# Mutating a minibinder against a Mucilaginibacter four-helix bundle protein

The starting design is a 93-residue helical minibinder that lays its first two helices, and the loop between them, against a four-helix bundle protein from Mucilaginibacter.

Target sequence: MAARTKRFFSELDKRELLNDLKLCRDACIRTLAKAPIQGNVYKGAHRLINEVDTMAECLTGDRKHLHQKQHST

Starting binder: SAKEFPEYFKYLLGVLRLKKDGAISSKQFLEIMRAHGKEYRRLMAEPDLESEVDPKIIEIAEKAINGVSKLKSDDEMKSFADGILKEAEEHNQ

A model of the two together, with the target as the first chain:
Amino acid sequence: MAARTKRFFSELDKRELLNDLKLCRDACIRTLAKAPIQGNVYKGAHRLINEVDTMAECLTGDRKHLHQKQHST
Amino acid sequence: SAKEFPEYFKYLLGVLRLKKDGAISSKQFLEIMRAHGKEYRRLMAEPDLESEVDPKIIEIAEKAINGVSKLKSDDEMKSFADGILKEAEEHNQ
Repeated sequence: MAARTKRFFSELDKRELLNDLKLCRDACIRTLAKAPIQGNVYKGAHRLINEVDTMAECLTGDRKHLHQKQHST
Repeated sequence: SAKEFPEYFKYLLGVLRLKKDGAISSKQFLEIMRAHGKEYRRLMAEPDLESEVDPKIIEIAEKAINGVSKLKSDDEMKSFADGILKEAEEHNQ
């Protein structure tokens, strides 16, 4: 009874969520480069990036999972 | 106003923390810091700001804003951000 869960979160579920979180995170970063620095949207983007990275840590063990890397192309 | 500067400083440190942790790219870091530089200049034009804000906080913010133009590599930018954050932390103690 206790060994069987009624609900589970599959590897496919994790991958789909991470993909959507990545899209959200990228939009928030673009927002940091455009929004008025003292505005609520700018401040909210900071908070949301942090929460996305917290969720990435929950899903993967690594809060840096969605971080961008420099490319020389 | 002078009341805006502490919150401005909080989010300036937030950008530095994002870069230190590798959460944003070098290009994004420089773009955001440039916008912070414009806002810094607007706030510093306030006649009463320097008399009402802790001069060490102003010094740290000015170092952050003025120092980014010399940075060329991702490692330099991360080290720079870490250094400013450590200075801010030491002042808070």

All structures and binding outcomes here come from computed models of the complex, not from measurements.

On the binder's first helix, Glu7 forms a salt bridge with target Lys43, Tyr8 meets target Ile37, and Tyr11 lies against target Tyr42, Lys43 and His46. Around the loop, binder Asp21, Gly22 and Ala23 make backbone hydrogen bonds to target His67 or Arg25. Binder Ile24 and the second helix cover a largely nonpolar target strip of Ile29, Leu32, Ala33, Ile37 and Tyr42. Each trial mutates the parent sequence, meaning the best design so far.

## Trial 1: Tyr11Ile/Ile24Leu

Engineered into the parent sequence, Tyr11Ile/Ile24Leu preserves predicted binding and is not carried forward. Ile11 keeps target Tyr42 and Lys43 but trades His46 for Ile37 and Gln38, while Leu24 inherits the contact with target Ile29. Binder Leu18 settles against target His46, and binder Tyr8 and His36 each lose some packing, so gains and losses may cancel.

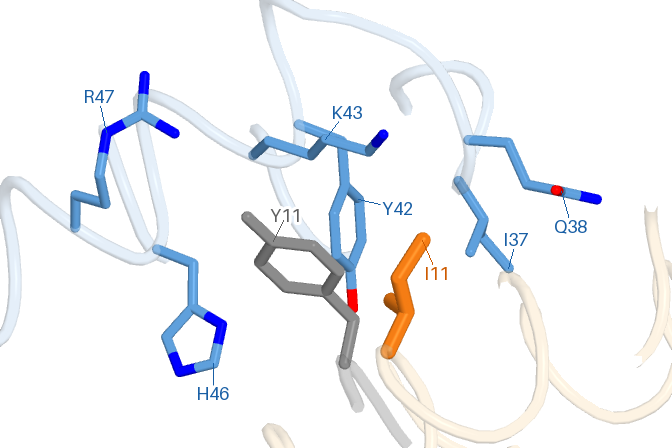
Tyr11Ile near target Ile37, Tyr42 and His46, with the old side chain gray, the new one orange and target residues blue. In every panel, a dashed line is a polar contact in that particular model; some don't hold up in repeat predictions, and the text doesn't count them.

## Trial 2: Leu18Ala/Arg42Met

The binder with Leu18Ala/Arg42Met is predicted to underperform the parent sequence. In the parent, first-helix Leu18 grazes target Leu32, His46 and Ile49, while second-helix Arg42 has no consistent partner. The variant cannot be placed reliably. Alanine may leave a hydrophobic gap, though the loss of arginine could also matter.

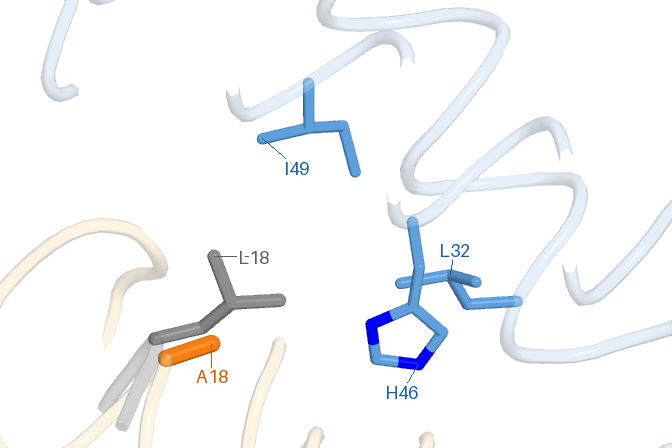
Leu18Ala beside target Leu32, His46 and Ile49.

## Trial 3: Ile24Trp/Leu43Asn

Probably, Ile24Trp/Leu43Asn leaves the binder holding the target just as tightly in the model, so the parent stays. The larger Trp24 reaches target Leu32 as well as Ile29, while Asn43 gives up a faint contact with target Gln38. Binder Gly22 loses its hydrogen bond to target His67, and binder His36 its packing with target Tyr42, perhaps offsetting the added surface.

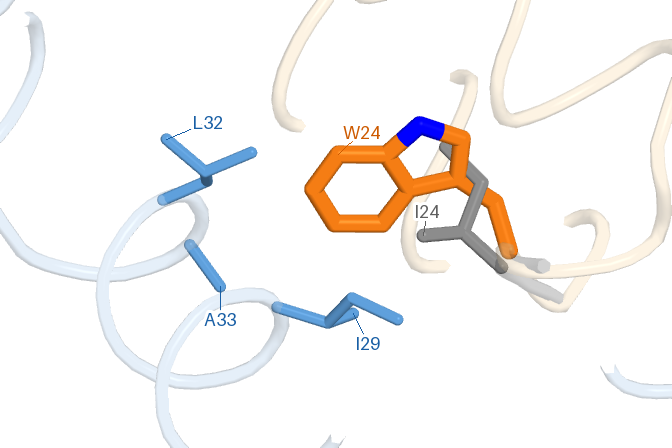
Ile24Trp near target Ile29, Leu32 and Ala33, with the old binder superposed on the new pose.

## Trial 4: Ser26Tyr/Ile32Ala

Introducing Ser26Tyr/Ile32Ala loosens predicted binding. Both sites are on the second helix, where Ser26 only brushes target Gln70 but Ile32 sits against target Leu32 and Ala33. With no dependable model of the variant, lost hydrophobic packing at 32 is a plausible cause, though the bulky Tyr26 cannot be excluded.

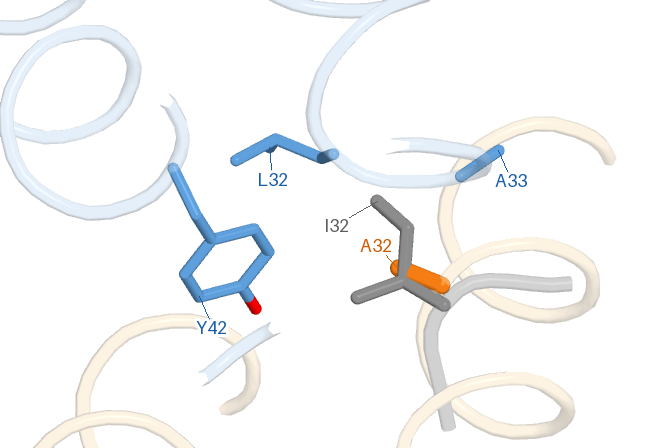
Ile32Ala beside target Leu32, Ala33 and Tyr42.

## Trial 5: Ala35Met/His36Tyr

The binder with Ala35Met/His36Tyr matches the parent sequence in predicted binding and is set aside. Where Ala35 scarcely reaches target Ile37, methionine extends from the second helix across Ala33, Ile37 and Tyr42. Tyr36 reproduces the histidine's packing and its hydrogen bond to target Tyr42. The contacts do not explain why the extra coverage brings no gain.

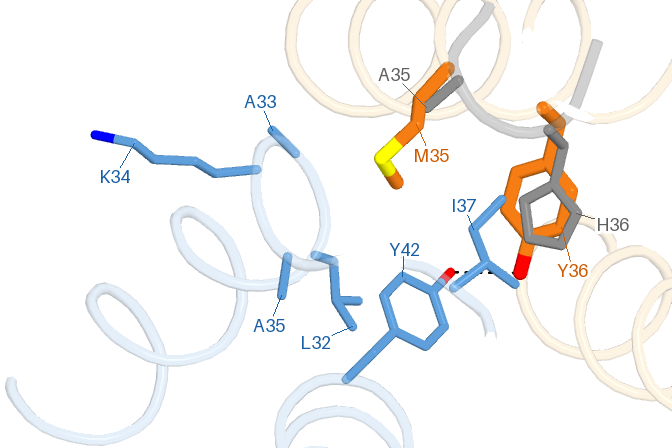
Ala35Met/His36Tyr near target Ala33, Ile37 and Tyr42.

## Trial 6: Glu4Asn/Glu31Met

Glu4Asn/Glu31Met probably leaves modeled affinity where it was, and the parent stands. Asn4, early in the first helix, drops a marginal contact with target Gln38. Met31, on the second helix, skims target Ala33 as the glutamate does. Neither negative charge appears important to the interface.

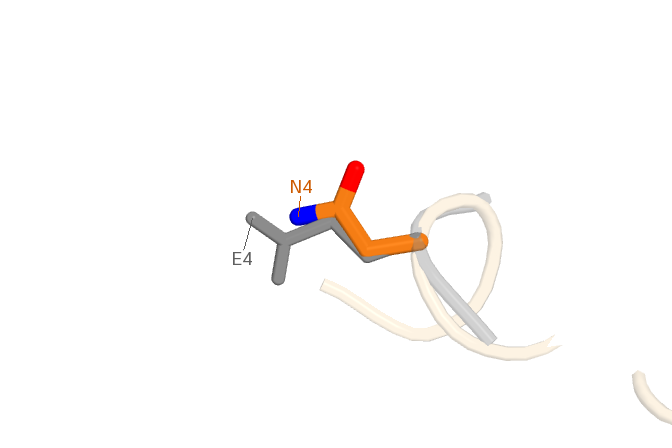
Glu4Asn, with the old binder superposed on the new pose and no target residue close enough to draw.

## Trial 7: Tyr11Phe/Val15Tyr

Built into the parent sequence, Tyr11Phe/Val15Tyr weakens predicted binding. Parent Tyr11 rests on target Tyr42, Lys43 and His46, and Val15, a turn along, lightly touches Tyr42 and His46. The variant's placement is uncertain. Since isoleucine at 11 is tolerated without a hydroxyl, crowding by Tyr15 seems the likelier problem.

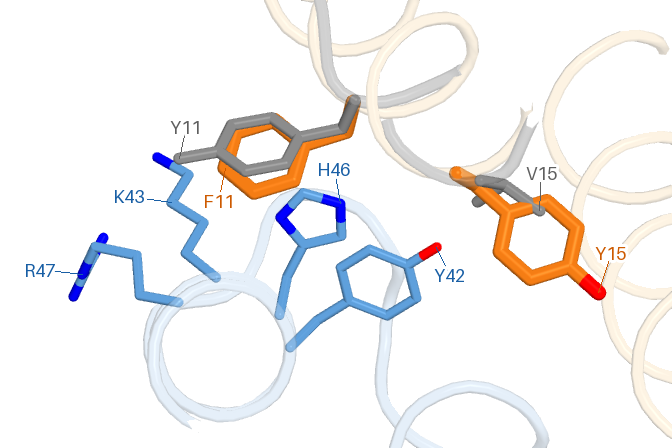
Tyr11Phe/Val15Tyr facing target Tyr42, Lys43 and His46.

## Trial 8: Glu4Arg/Lys27Met

The binder with Glu4Arg/Lys27Met is expected to bind about as well as the parent, which is retained. Despite the charge reversal, Arg4 makes the same glancing contact with target Gln38. Position 27, on the second helix, has no lasting target contact as either lysine or methionine.

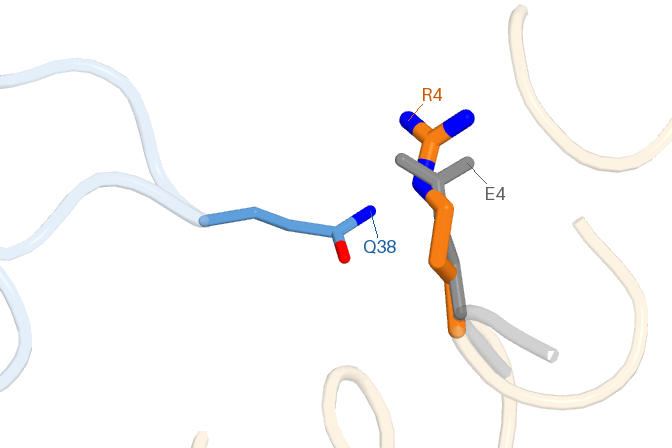
Glu4Arg near target Gln38.

## Trial 9: Tyr8Leu/Asp21Asn

Probably, Tyr8Leu/Asp21Asn leaves predicted binding just as tight, and it is not adopted. Leu8 still meets target Ile37, suggesting that an aliphatic side chain suffices there. Asn21 leans against target His67, but the backbone hydrogen bonds from binder positions 21 and 22 to that histidine disappear. New packing between binder Leu18 and target Ile49 may compensate.

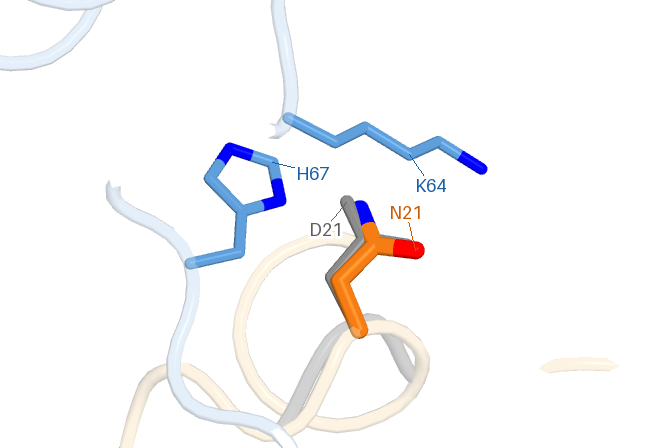
Asp21Asn near target Lys64 and His67, with the old binder superposed on the new pose.

## Trial 10: Glu7Gln/Ala23Tyr

The Glu7Gln/Ala23Tyr mutations loosen binding in the prediction. Glutamine lacks the charge for Glu7's salt bridge with target Lys43. Tyrosine adds a large ring where Ala23 tucks against target His67 and hydrogen-bonds through its backbone to Arg25. No trustworthy pose emerges, and either change could be responsible.

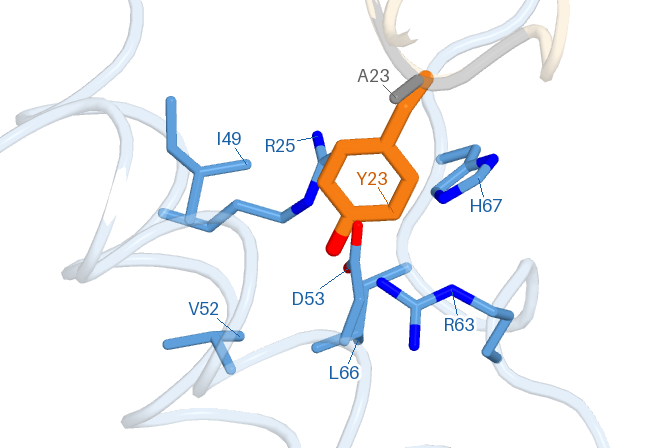
Ala23Tyr near target Arg25, Asp53, Arg63 and His67, with the variant superposed on the parent's pose.

## Trial 11: Ala23Leu/Ser26Met

The binder with Ala23Leu/Ser26Met falls short of the parent sequence in predicted affinity. Its position on the target is again unresolved. Ala23 fits close to target Arg25 and His67, whereas Ser26 lies at the fringe by Gln70. A second setback with a larger residue at 23 suggests limited room, although Met26 may contribute.

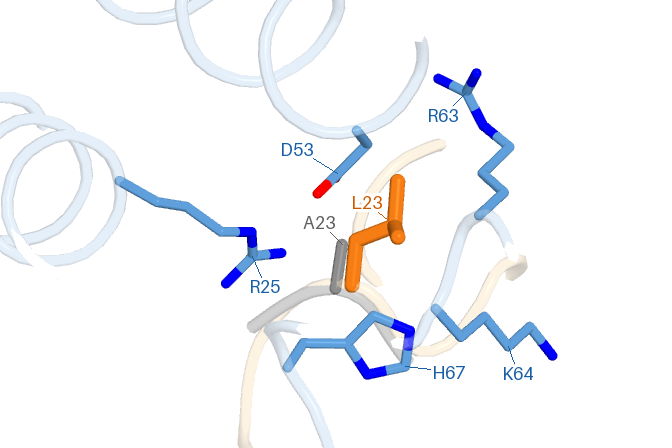
Ala23Leu near target Arg25, Arg63 and His67.

## Trial 12: Gly22His/Ser25Leu

Gly22His/Ser25Leu probably leaves the binder holding on far less tightly, according to the model. In the parent loop, Gly22 makes a backbone hydrogen bond to target His67, and Ser25 grazes target Gln68 and Gln70. The variant has no reliable pose. Glycine may permit a turn that histidine resists, and leucine may suit its polar neighbors poorly.

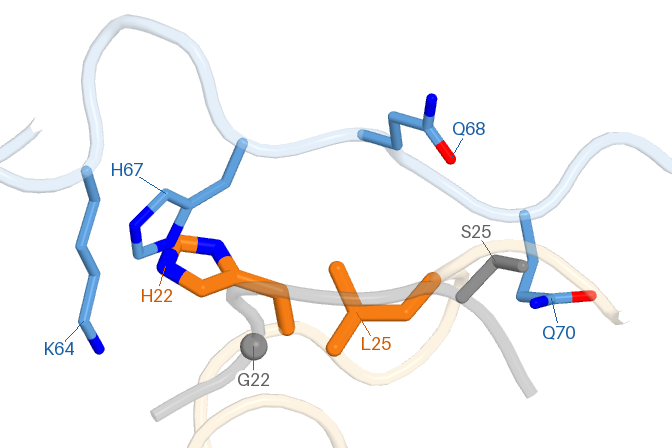
Gly22His/Ser25Leu near target His67, Gln68 and Gln70, with the variant superposed on the parent's pose.

## Trial 13: Glu4Tyr/Ser26Asp

Engineered into the parent sequence, Glu4Tyr/Ser26Asp tightens predicted binding, and this variant becomes the parent. Tyr4 turns a glancing contact with target Gln38 into real packing, which neither asparagine nor arginine achieves. Asp26 remains marginal at target Gln70. The ring's broad face is a plausible source of the gain, though the two mutations are not tested apart.

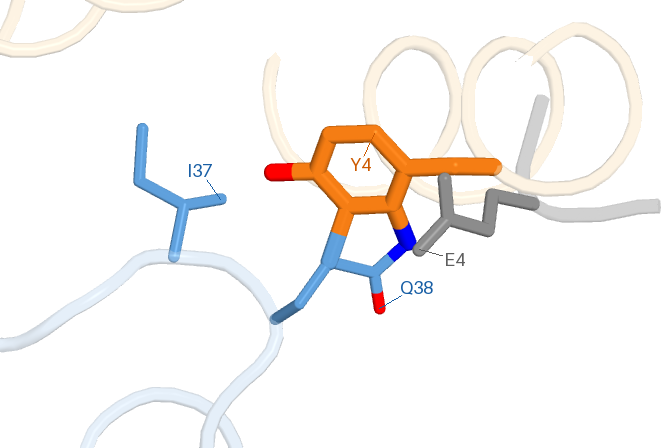
Glu4Tyr beside target Ile37 and Gln38.

## Trial 14: Tyr11Arg/Leu49Ile

The binder with Tyr11Arg/Leu49Ile is predicted to outbind the parent sequence by a wide margin, and replaces it. Arg11 leaves the tyrosine's contacts with target Lys43 and His46, lies along Ile37, Gln38 and Tyr42, and hydrogen-bonds to the backbone of Ile37 and Gly39. Its guanidinium group is well suited to the carbonyls of this target loop. Ile11 reaches the same region without such bonds or any gain, which points to the hydrogen bonding.

Loop position 49 stays clear of the target, though an indirect effect remains possible. The improvement comes despite the loss of binder Glu7's salt bridge and binder Tyr8's contact with target Ile37.

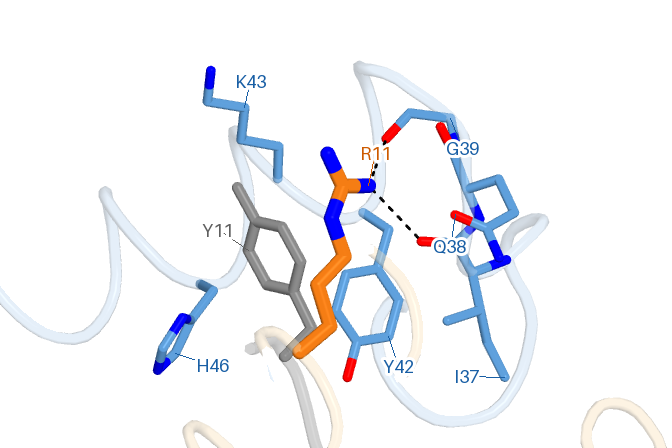
Tyr11Arg among target Ile37, Gln38, Gly39 and Tyr42.

## Trial 15: Gly22Asn/Ala23Asp

Probably, Gly22Asn/Ala23Asp leaves the binder with much weaker modeled affinity. Gly22 only brushes target His67 and Gln68 in this parent, whereas Asn22 hydrogen-bonds to His67 and Gln70. Asp23 keeps the alanine's contacts and adds a salt bridge with target Arg63, but sits near the like-charged target Asp53. Binder Gln28 also loses contact with target Gln68. Repulsion, crowding or loop strain may outweigh the new bonds.

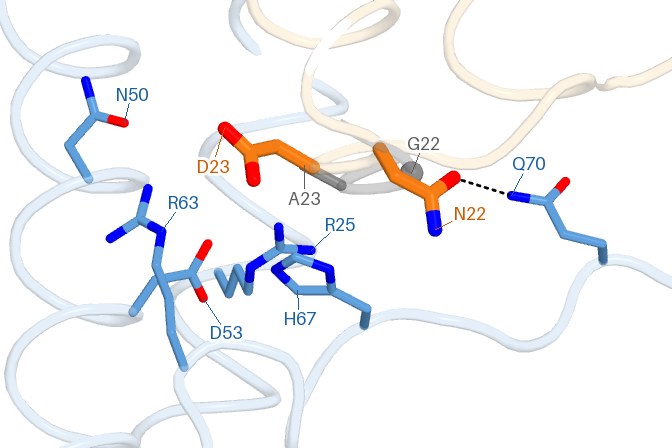
Gly22Asn/Ala23Asp near target Arg25, Asp53, Arg63, His67 and Gln70.

## Trial 16: Asp26Ala/Leu43Tyr

Introducing Asp26Ala/Leu43Tyr preserves predicted binding, so the parent is kept. Ala26 loses the faint contact with target Gln70, and binder Gln28 slips off target Gln68. Tyr43, on the second helix, hydrogen-bonds to target Gln38, which leucine only grazes. Asp26 thus looks dispensable, unless the new bond masks its loss.

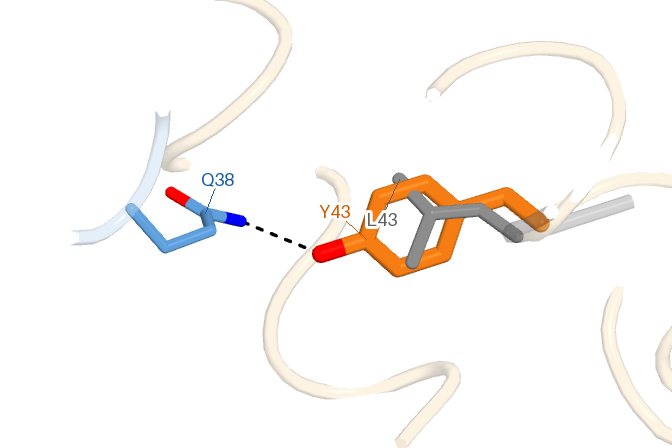
Leu43Tyr beside target Gln38.

## The final design and what the target favors

The best design carries Glu4Tyr/Tyr11Arg/Ser26Asp/Leu49Ile. It has a confidently modeled interface and is predicted to bind far better than the start.

Final binder: SAKYFPEYFKRLLGVLRLKKDGAISDKQFLEIMRAHGKEYRRLMAEPDIESEVDPKIIEIAEKAINGVSKLKSDDEMKSFADGILKEAEEHNQ

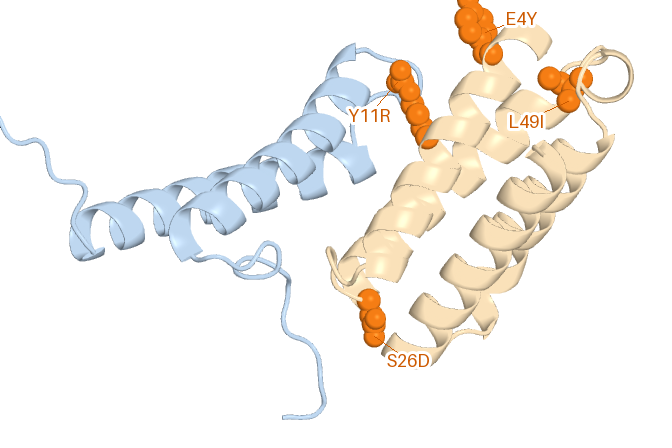
The final complex, with the target pale blue, the binder pale orange and the mutated side chains as orange spheres.

The predictions favor arginine at binder position 11, hydrogen-bonding to the backbone of target Ile37 and Gly39, and possibly tyrosine at 4, near target Gln38. They favor substantial hydrophobic side chains at binder 18, 24 and 32, facing target His46, Ile29 and Leu32/Ala33 respectively. At binder 36, histidine or tyrosine supplies a ring and a hydrogen bond to target Tyr42. Binder Gln28, Glu31, Ala35, Glu39 and Asp74 complete the interface, and extra bulk at 24 or 35 brings no evident benefit.

The models also favor a compact binder loop, with Gly22, Ala23 and Ser25 beside target Arg25, His67 and Gln68. Every variant that alters these positions is predicted to bind less well, even one that adds polar bonds. Since mutations come in pairs, the cautions are inferences: avoid enlarging those loop residues, placing an acid near target Asp53, putting a large ring at binder 15, or trimming binder Leu18 or Ile32 to alanine.